Q: The target is a galactosyl transferase of the GMA12/MNN10 family, from Lasiodiplodia.

Target sequence: MRKPKKDRLHWLLWVDRDTIVLNPCVPVQAFLPPEEETDVHMIVTKDWNGLNNGVFLVRVNQWSIELFSNILGFRYYRPDVELRFTEQSAMEKLLDEDKFKSNTVYVPQRWFNAYQGHQDETLQPHQTRRGDFLVHFAGVGERSKQMEYWLDIAERHAPDWMLEFWRTGYPAEIEEFWTRYANEE

Starting minibinder: MKEKEFILKRDKVQLARVGNYYILYDPEKDVVLMLFEGKPDPEDSSPISFTFDKDGNLKLRLYER

Here is the predicted structure of the unmutated complex.
């Protein structure tokens, strides 16, 4: 049975276990591309090592089924390629291939894959701050201890952390990003 | 803001419907998958958050108006 058009536009958010939502007022749908960008199927982020696939958004369609099937079979098809970070490296290489590259957009890390930073110091562009959606603990030492600090913040629901979406920087940042993206196509 | 809490145990793959989201917790991959429609209806949207407890269980909170 064919679903209505609205129900056919499903997206999937992938989230690794070592992630904490800091501001639940940020709807995950806010990060999706504008509806006219029908060719965007995947939204990912990168850090200094390249792709970090701990948190990403992807359309649920034939394109994404094929991508993930190829990730699972990558060592079978490309045994000569070194995968420094296992399936993350396979995904990175596949997203750079012509078949998948044109449908993939790298967005600012701070949208949904921000890393921790000392809040009393100057924060780098990739580091989470008051009002931001989440914090992801990729490759950190003493993870449990570091996560306790951020869990306390998430549980307090202080108004400068649990900030209304329209008061965050996200609406302007998102509009500017997709406008620039559309102009550069 | 009122909240409802749901707990998905780490000991098996679980699928649950929470608000307008379908949530799958895969403890073998240590990952959460959240399936949703592309554009939320602002009047029907409920924010959702998730954390993991010390035992690795997924704690979900749905915030309702």
């Amino acid at each position: 049975m064919r679903k209505p058009k609205k129900d056919r536009l499903h997206w999937l958010l992938w989230v690794d276990r070592d992630t904490i939502v800091l501001n639940p007022c940020v709807p995950v749908q806010a990060f999706l591309p504008p509806e006219e960008e029908t060719d965007v199927h995947m939204i990912v982020t990168k850090d200094w090592n390249g792709l970090n696939n701990g948190v990403f958004l992807v359309r649920v369609n034939q394109w994404s089924i094929e991508l993930f099937s190829n990730i699972l079979g990558f060592r079978y098809y490309r045994p000569d390629v070194e995968l420094r970070f296992t399936e993350q490296s396979a995904m990175e290489k596949l997203l750079d291939e012509d078949k998948f590259k044109s449908n993939t957009v790298y967005v600012p890390q701070r949208w949904f894959n921000a890393y921790q930073g000392h809040q009393d110091e100057t924060l780098q562009p990739h580091q989470t701050r008051r009002g931001d959606f989440l914090v992801h603990f990729a490759g950190v030492g003493e993870r449990s201890k570091q996560m306790e600090y951020w869990l306390d913040i998430a549980e307090r629901h202080a108004p400068d952390w649990m900030l209304e979406f329209w008061r965050t920087g996200y609406p302007a940042e998102i509009e500017e990003f997709w406008t620039r993206y559309a102009n550069e196509e | 803001m009122k909240e409802k809490e749901f707990i998905l145990k780490r000991d098996k793959v679980q699928l649950a419907r929470v608000g307008n989201y379908y949530i799958l917790y895969d403890p073998e991959k240590d990952v959460v998958l959240m399936l949703f429609e592309g554009k939320p209806d602002p009047e029907d949207s409920s924010p959702i958050s998730f954390t993991f407890d010390k035992d690795g269980n997924l704690k979900l909170r749905l915030y309702e108006r």

A: All structures and outcomes here come from computation, with nothing measured in an experiment.

Q: What happens on changing the binder's leucine 33 to valine and phenylalanine 36 to methionine?

A: Computed binding goes down, so the starting design remains the template. Val33 still touches the target's Leu12 and Trp14. Met36 keeps a backbone hydrogen bond to target Trp11 but loses the ring's contact with Leu57. A poorer fit there may matter, though this mutant cannot separate the two changes.

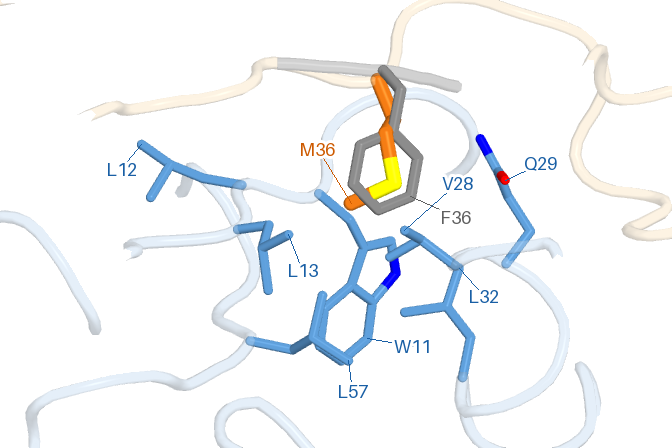
Phenylalanine 36 to methionine near target Trp11, Val28 and Leu57, with the old side chain gray, the new one orange and target residues blue. Throughout, dashed lines are the polar contacts of just the one model drawn; the text counts only contacts that most of the models share.

Q: And phenylalanine 36 to tyrosine, alone?

A: Computed binding goes down sharply. Phe36 lies against the target's Trp11, Val28, Gln29 and Leu57, whereas Tyr36 only grazes Arg8 and Leu9. Backbone bonds to target Trp11 and Leu9 also disappear. This largely nonpolar site probably cannot accommodate the added hydroxyl.

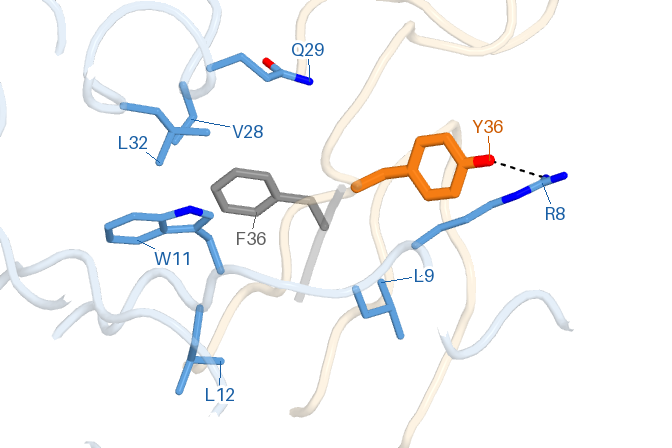
Phenylalanine 36 to tyrosine, with target Arg8, Leu9, Trp11 and Val28.

Q: What about leucine 35 to asparagine, on the same strand?

A: Computed binding goes down. Asn35 hydrogen bonds to the backbone of target Trp11 but gives up leucine's contact with target His10. The polar bond apparently does not repay the lost packing.

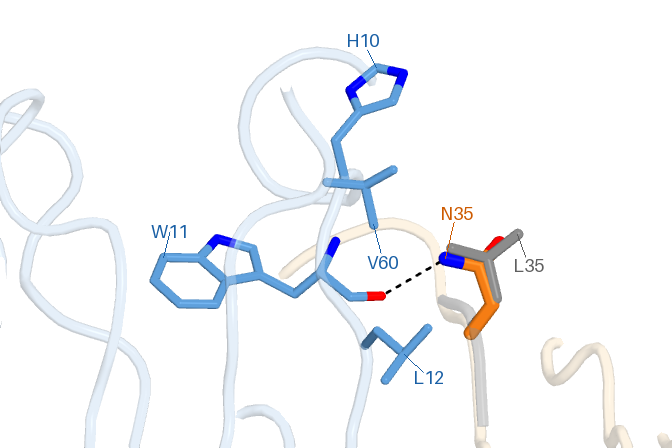
Leucine 35 to asparagine, with target His10 and Trp11.

Q: And leucine 33 to asparagine?

A: Computed binding holds steady. Asparagine rests against the target's Leu12 and Trp14 just as leucine does, suggesting that this position need not be hydrophobic.

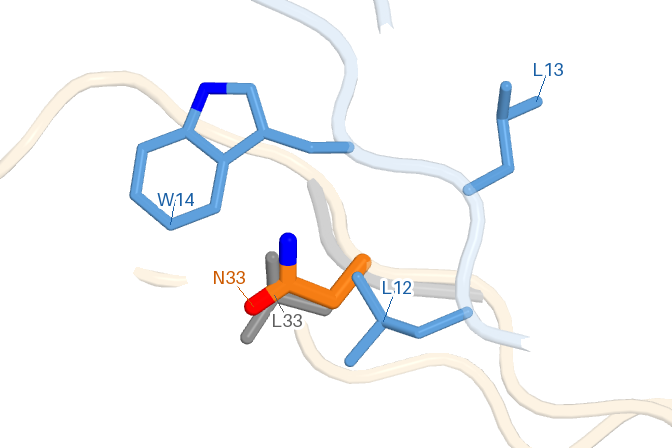
Leucine 33 to asparagine, with target Leu12 and Trp14.

Q: What does glutamate 37 to arginine do?

A: It leaves computed binding about level. Glu37 only brushes the target. Arg37 leans on target His10 but brings positive charge near target Arg8, and the two effects may cancel.

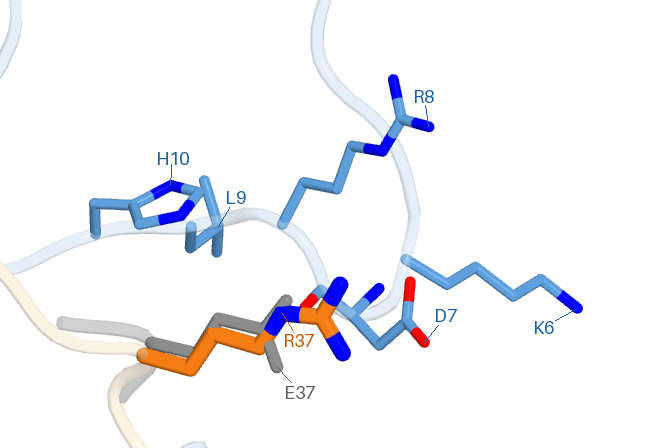
Glutamate 37 to arginine, with target Arg8 and His10.

Q: How does methionine 34 to serine fare?

A: Computed binding goes down. The backbone bond to target Leu13 survives, but serine seems too short to cover that leucine as methionine does. A new contact between binder Met1 and target Met162 does not compensate.

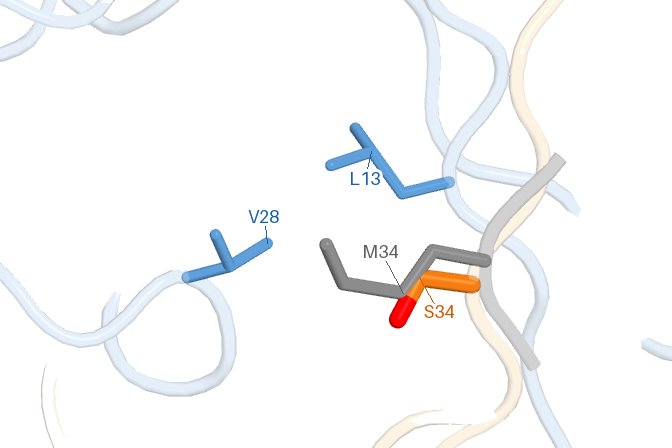
Methionine 34 to serine, with target Leu13 and Val28.

Q: Take arginine 10 to tyrosine with leucine 35 to glutamate.

A: Computed binding goes far down, and the binder has no reliable predicted placement. In the template, Arg10 sits near the target's like-charged Arg17, and Leu35 covers target His10. Losing Leu35 may hurt, as it does with asparagine, but neither change can be singled out.

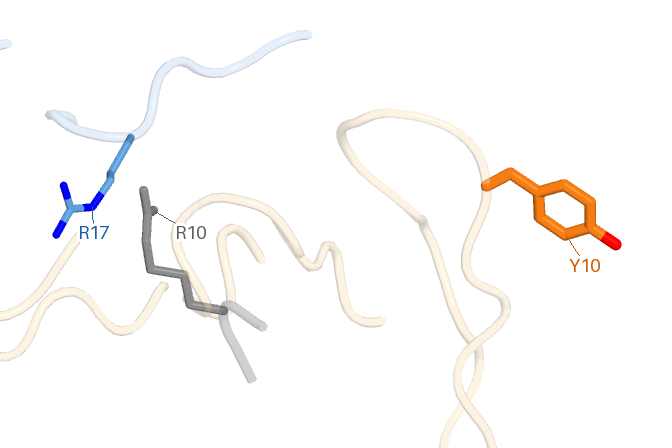
Arginine 10 to tyrosine near target Arg17, with the mutant laid onto the template's pose.

Q: What about tyrosine 21 to asparagine?

A: Down goes computed binding, by a wide margin. Tyr21 hardly reaches the target's Val28 and Gln29, and Asn21 even gains a hydrogen bond to Gln29, so these contacts do not explain it. Binder Met34 does lose touch with target Leu13, hinting that the ring supports the binding strand.

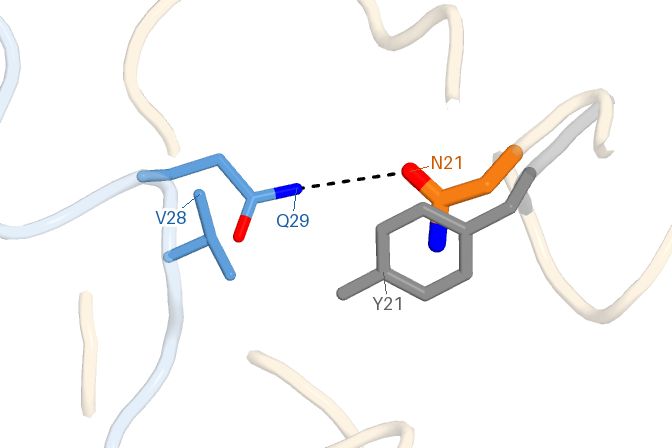
Tyrosine 21 to asparagine, with target Val28 and Gln29.

Q: And valine 32 to alanine?

A: Computed binding barely moves. This position bonds to target Val15 through its backbone, which alanine does too.

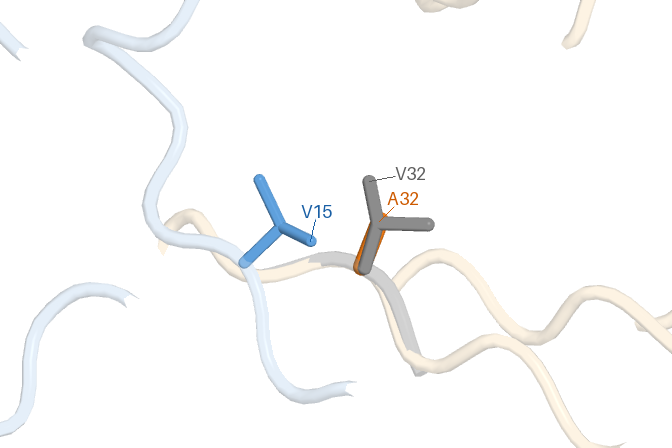
Valine 32 to alanine, with target Val15.

Q: What comes of proline 47 to leucine?

A: Computed binding goes up, and this mutant becomes the template. Proline touches target Pro24, while leucine reaches Cys25, plausibly suiting this nonpolar loop better. Binder Met1 also meets target Met162, and binder Tyr21 settles against target Gln29.

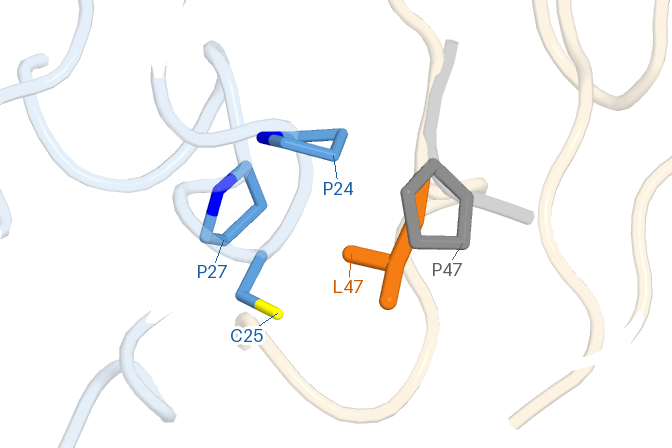
Proline 47 to leucine, with target Pro24, Cys25 and Pro27.

Q: How about leucine 33 to tyrosine?

A: Computed binding is essentially unchanged. The ring touches the same target residues, Leu12 and Trp14, so the position appears to accept extra bulk without rewarding it.

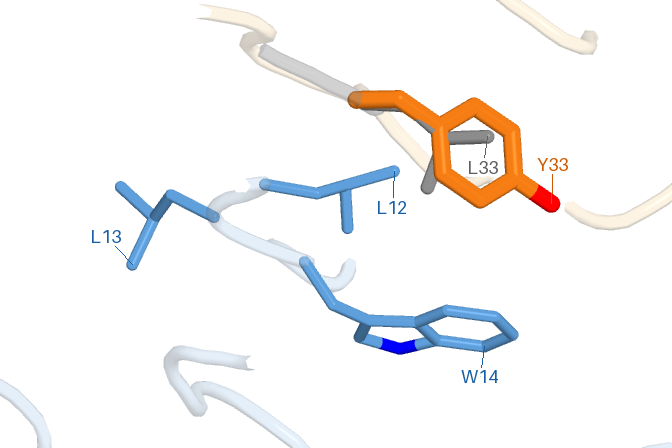
Leucine 33 to tyrosine, with target Leu12 and Trp14.

Q: And lysine 39 to threonine?

A: There is no real shift in computed binding. Lys39, in a loop, skims the target's Gln29 and Leu32, and threonine sits closer against Gln29. Binder Glu43 gains contact with target Trp166 while binder Glu37 loses target Arg8, perhaps an even trade.

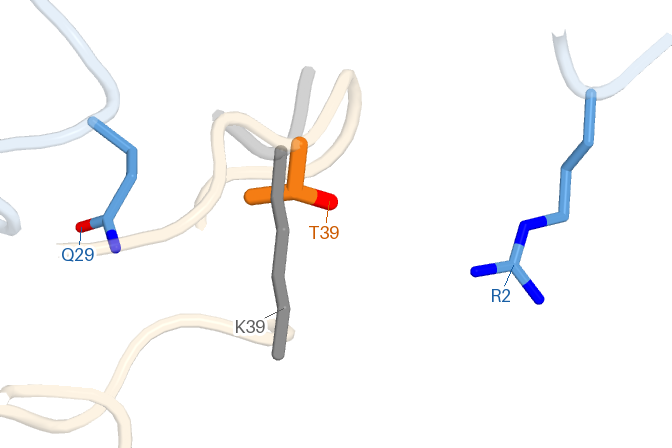
Lysine 39 to threonine, with target Arg2 and Gln29.

Q: What about lysine 39 to serine with threonine 51 to asparagine?

A: Computed binding goes up, and both changes enter the template. Ser39 stays as peripheral as lysine. Asn51 keeps threonine's contact with target Leu151, adds Ile20 and Val21, and hydrogen bonds to the Val21 backbone. Binder Phe50 also reaches target Phe133. Asn51 looks the likelier contributor, although no mutant isolates it.

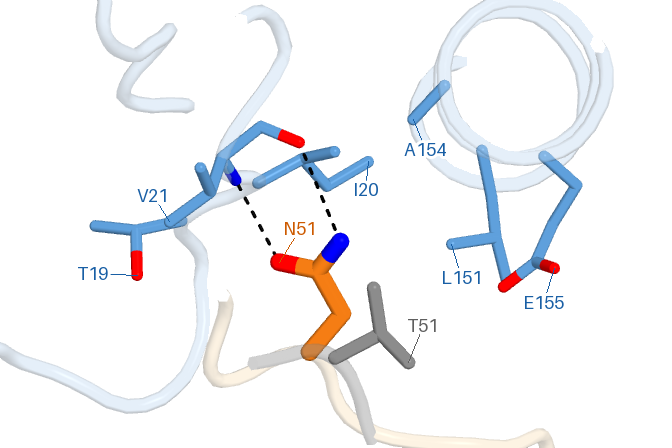
Threonine 51 to asparagine, with target Ile20, Val21 and Leu151.

Q: And proline 40 to methionine with leucine 47 to isoleucine?

A: Computed binding stays about the same, so neither is kept. Met40 loses proline's contact with target Glu35 and only grazes Gln29. Ile47 keeps target Cys25 and swaps Pro27 for Pro24. Gains and losses elsewhere seem to balance.

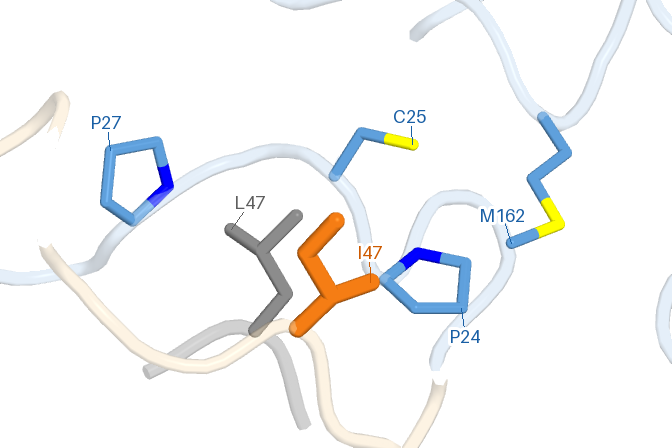
Leucine 47 to isoleucine, with target Pro24, Cys25 and Pro27.

Q: What follows from glutamate 37 to methionine with glutamate 43 to histidine?

A: Computed binding is little affected. In this template Glu37 forms a salt bridge with target Arg8. Methionine loses it but lies along the target's Arg8, Leu9 and His10, which may substitute. His43 makes no lasting contact, where glutamate only brushes target Trp166.

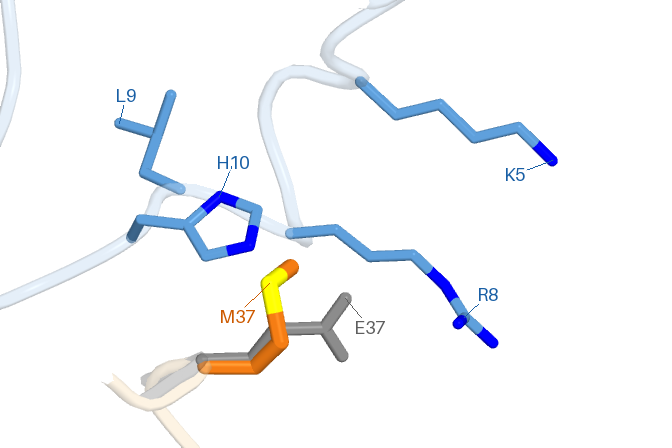
Glutamate 37 to methionine, with target Arg8, Leu9 and His10.

Q: How about tyrosine 21 to glutamine with glycine 56 to serine?

A: Computed binding goes down steeply, and the binder shifts position. Tyr21 lightly touches the target's Val28 and Gln29, and Gly56 its Arg17, but neither replacement holds a contact. Binder Leu35 also leaves target His10. This fits a supporting role for Tyr21, though Ser56 may share the blame.

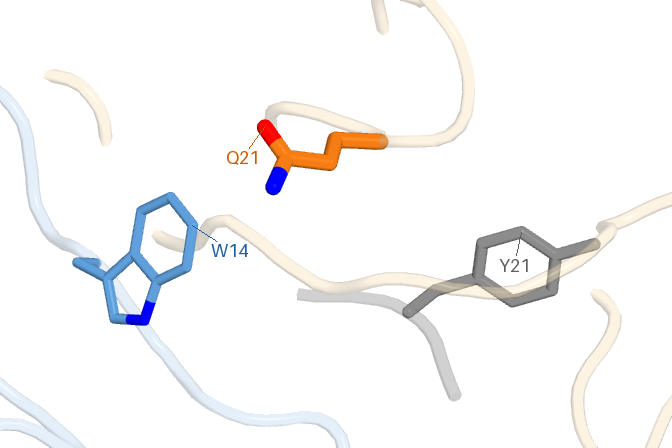
Tyrosine 21 to glutamine, with target Trp14 and the old binder laid onto the new pose.

Q: And proline 40 to lysine?

A: Computed binding goes up, making this the template. In place of proline's contact with target Glu35, lysine stretches along Gln29 and Leu32 and hydrogen bonds to the Leu32 backbone. Binder Asp44 gains a bond to target Gln29, while binder Glu37 and Ser45 lose theirs. A long chain with a hydrogen-bonding tip probably suits this spot, since methionine makes no such bond in its paired mutant.

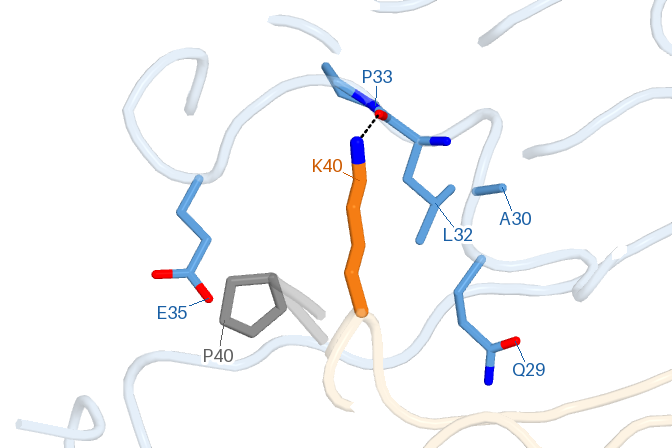
Proline 40 to lysine, with target Gln29, Leu32 and Glu35.

Q: Which design comes out best overall?

A: That mutant, which carries Ser39, Lys40, Leu47 and Asn51. Its computed binding is far above the starting design's, and its interface is predicted with confidence.

Final sequence: MKEKEFILKRDKVQLARVGNYYILYDPEKDVVLMLFEGSKDPEDSSLISFNFDKDGNLKLRLYER

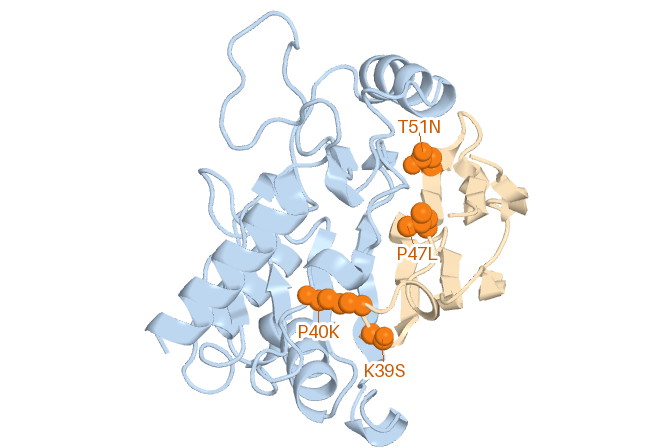
The final complex, with the target pale blue, the binder pale orange and side chains that differ from the start as orange spheres.

Q: What does this target want from a binder?

A: The predictions favor a strand, binder positions 30 to 38, paired backbone to backbone with the target from Arg17 to Leu9. Along it they favor nonpolar side chains: methionine at 34 against target Leu13, leucine at 35 against His10, and phenylalanine at 36 among Trp11, Val28 and Leu57. Binder Tyr21 seems worth keeping as support, while positions 32, 33, 37 and 39 tolerate the replacements tried.

Beyond that strand, they favor leucine or perhaps isoleucine at 47 by target Cys25, lysine at 40 bonding to target Leu32, and probably asparagine at 51 bonding to target Val21. Binder Phe50 and Tyr63, and the salt bridges from Lys59 and Arg61 to target Glu155, also line the interface, but no mutant tests them.

The predictions argue against tyrosine at 36 and smaller polar side chains at 21, 34 or 35, even where these offer a new hydrogen bond.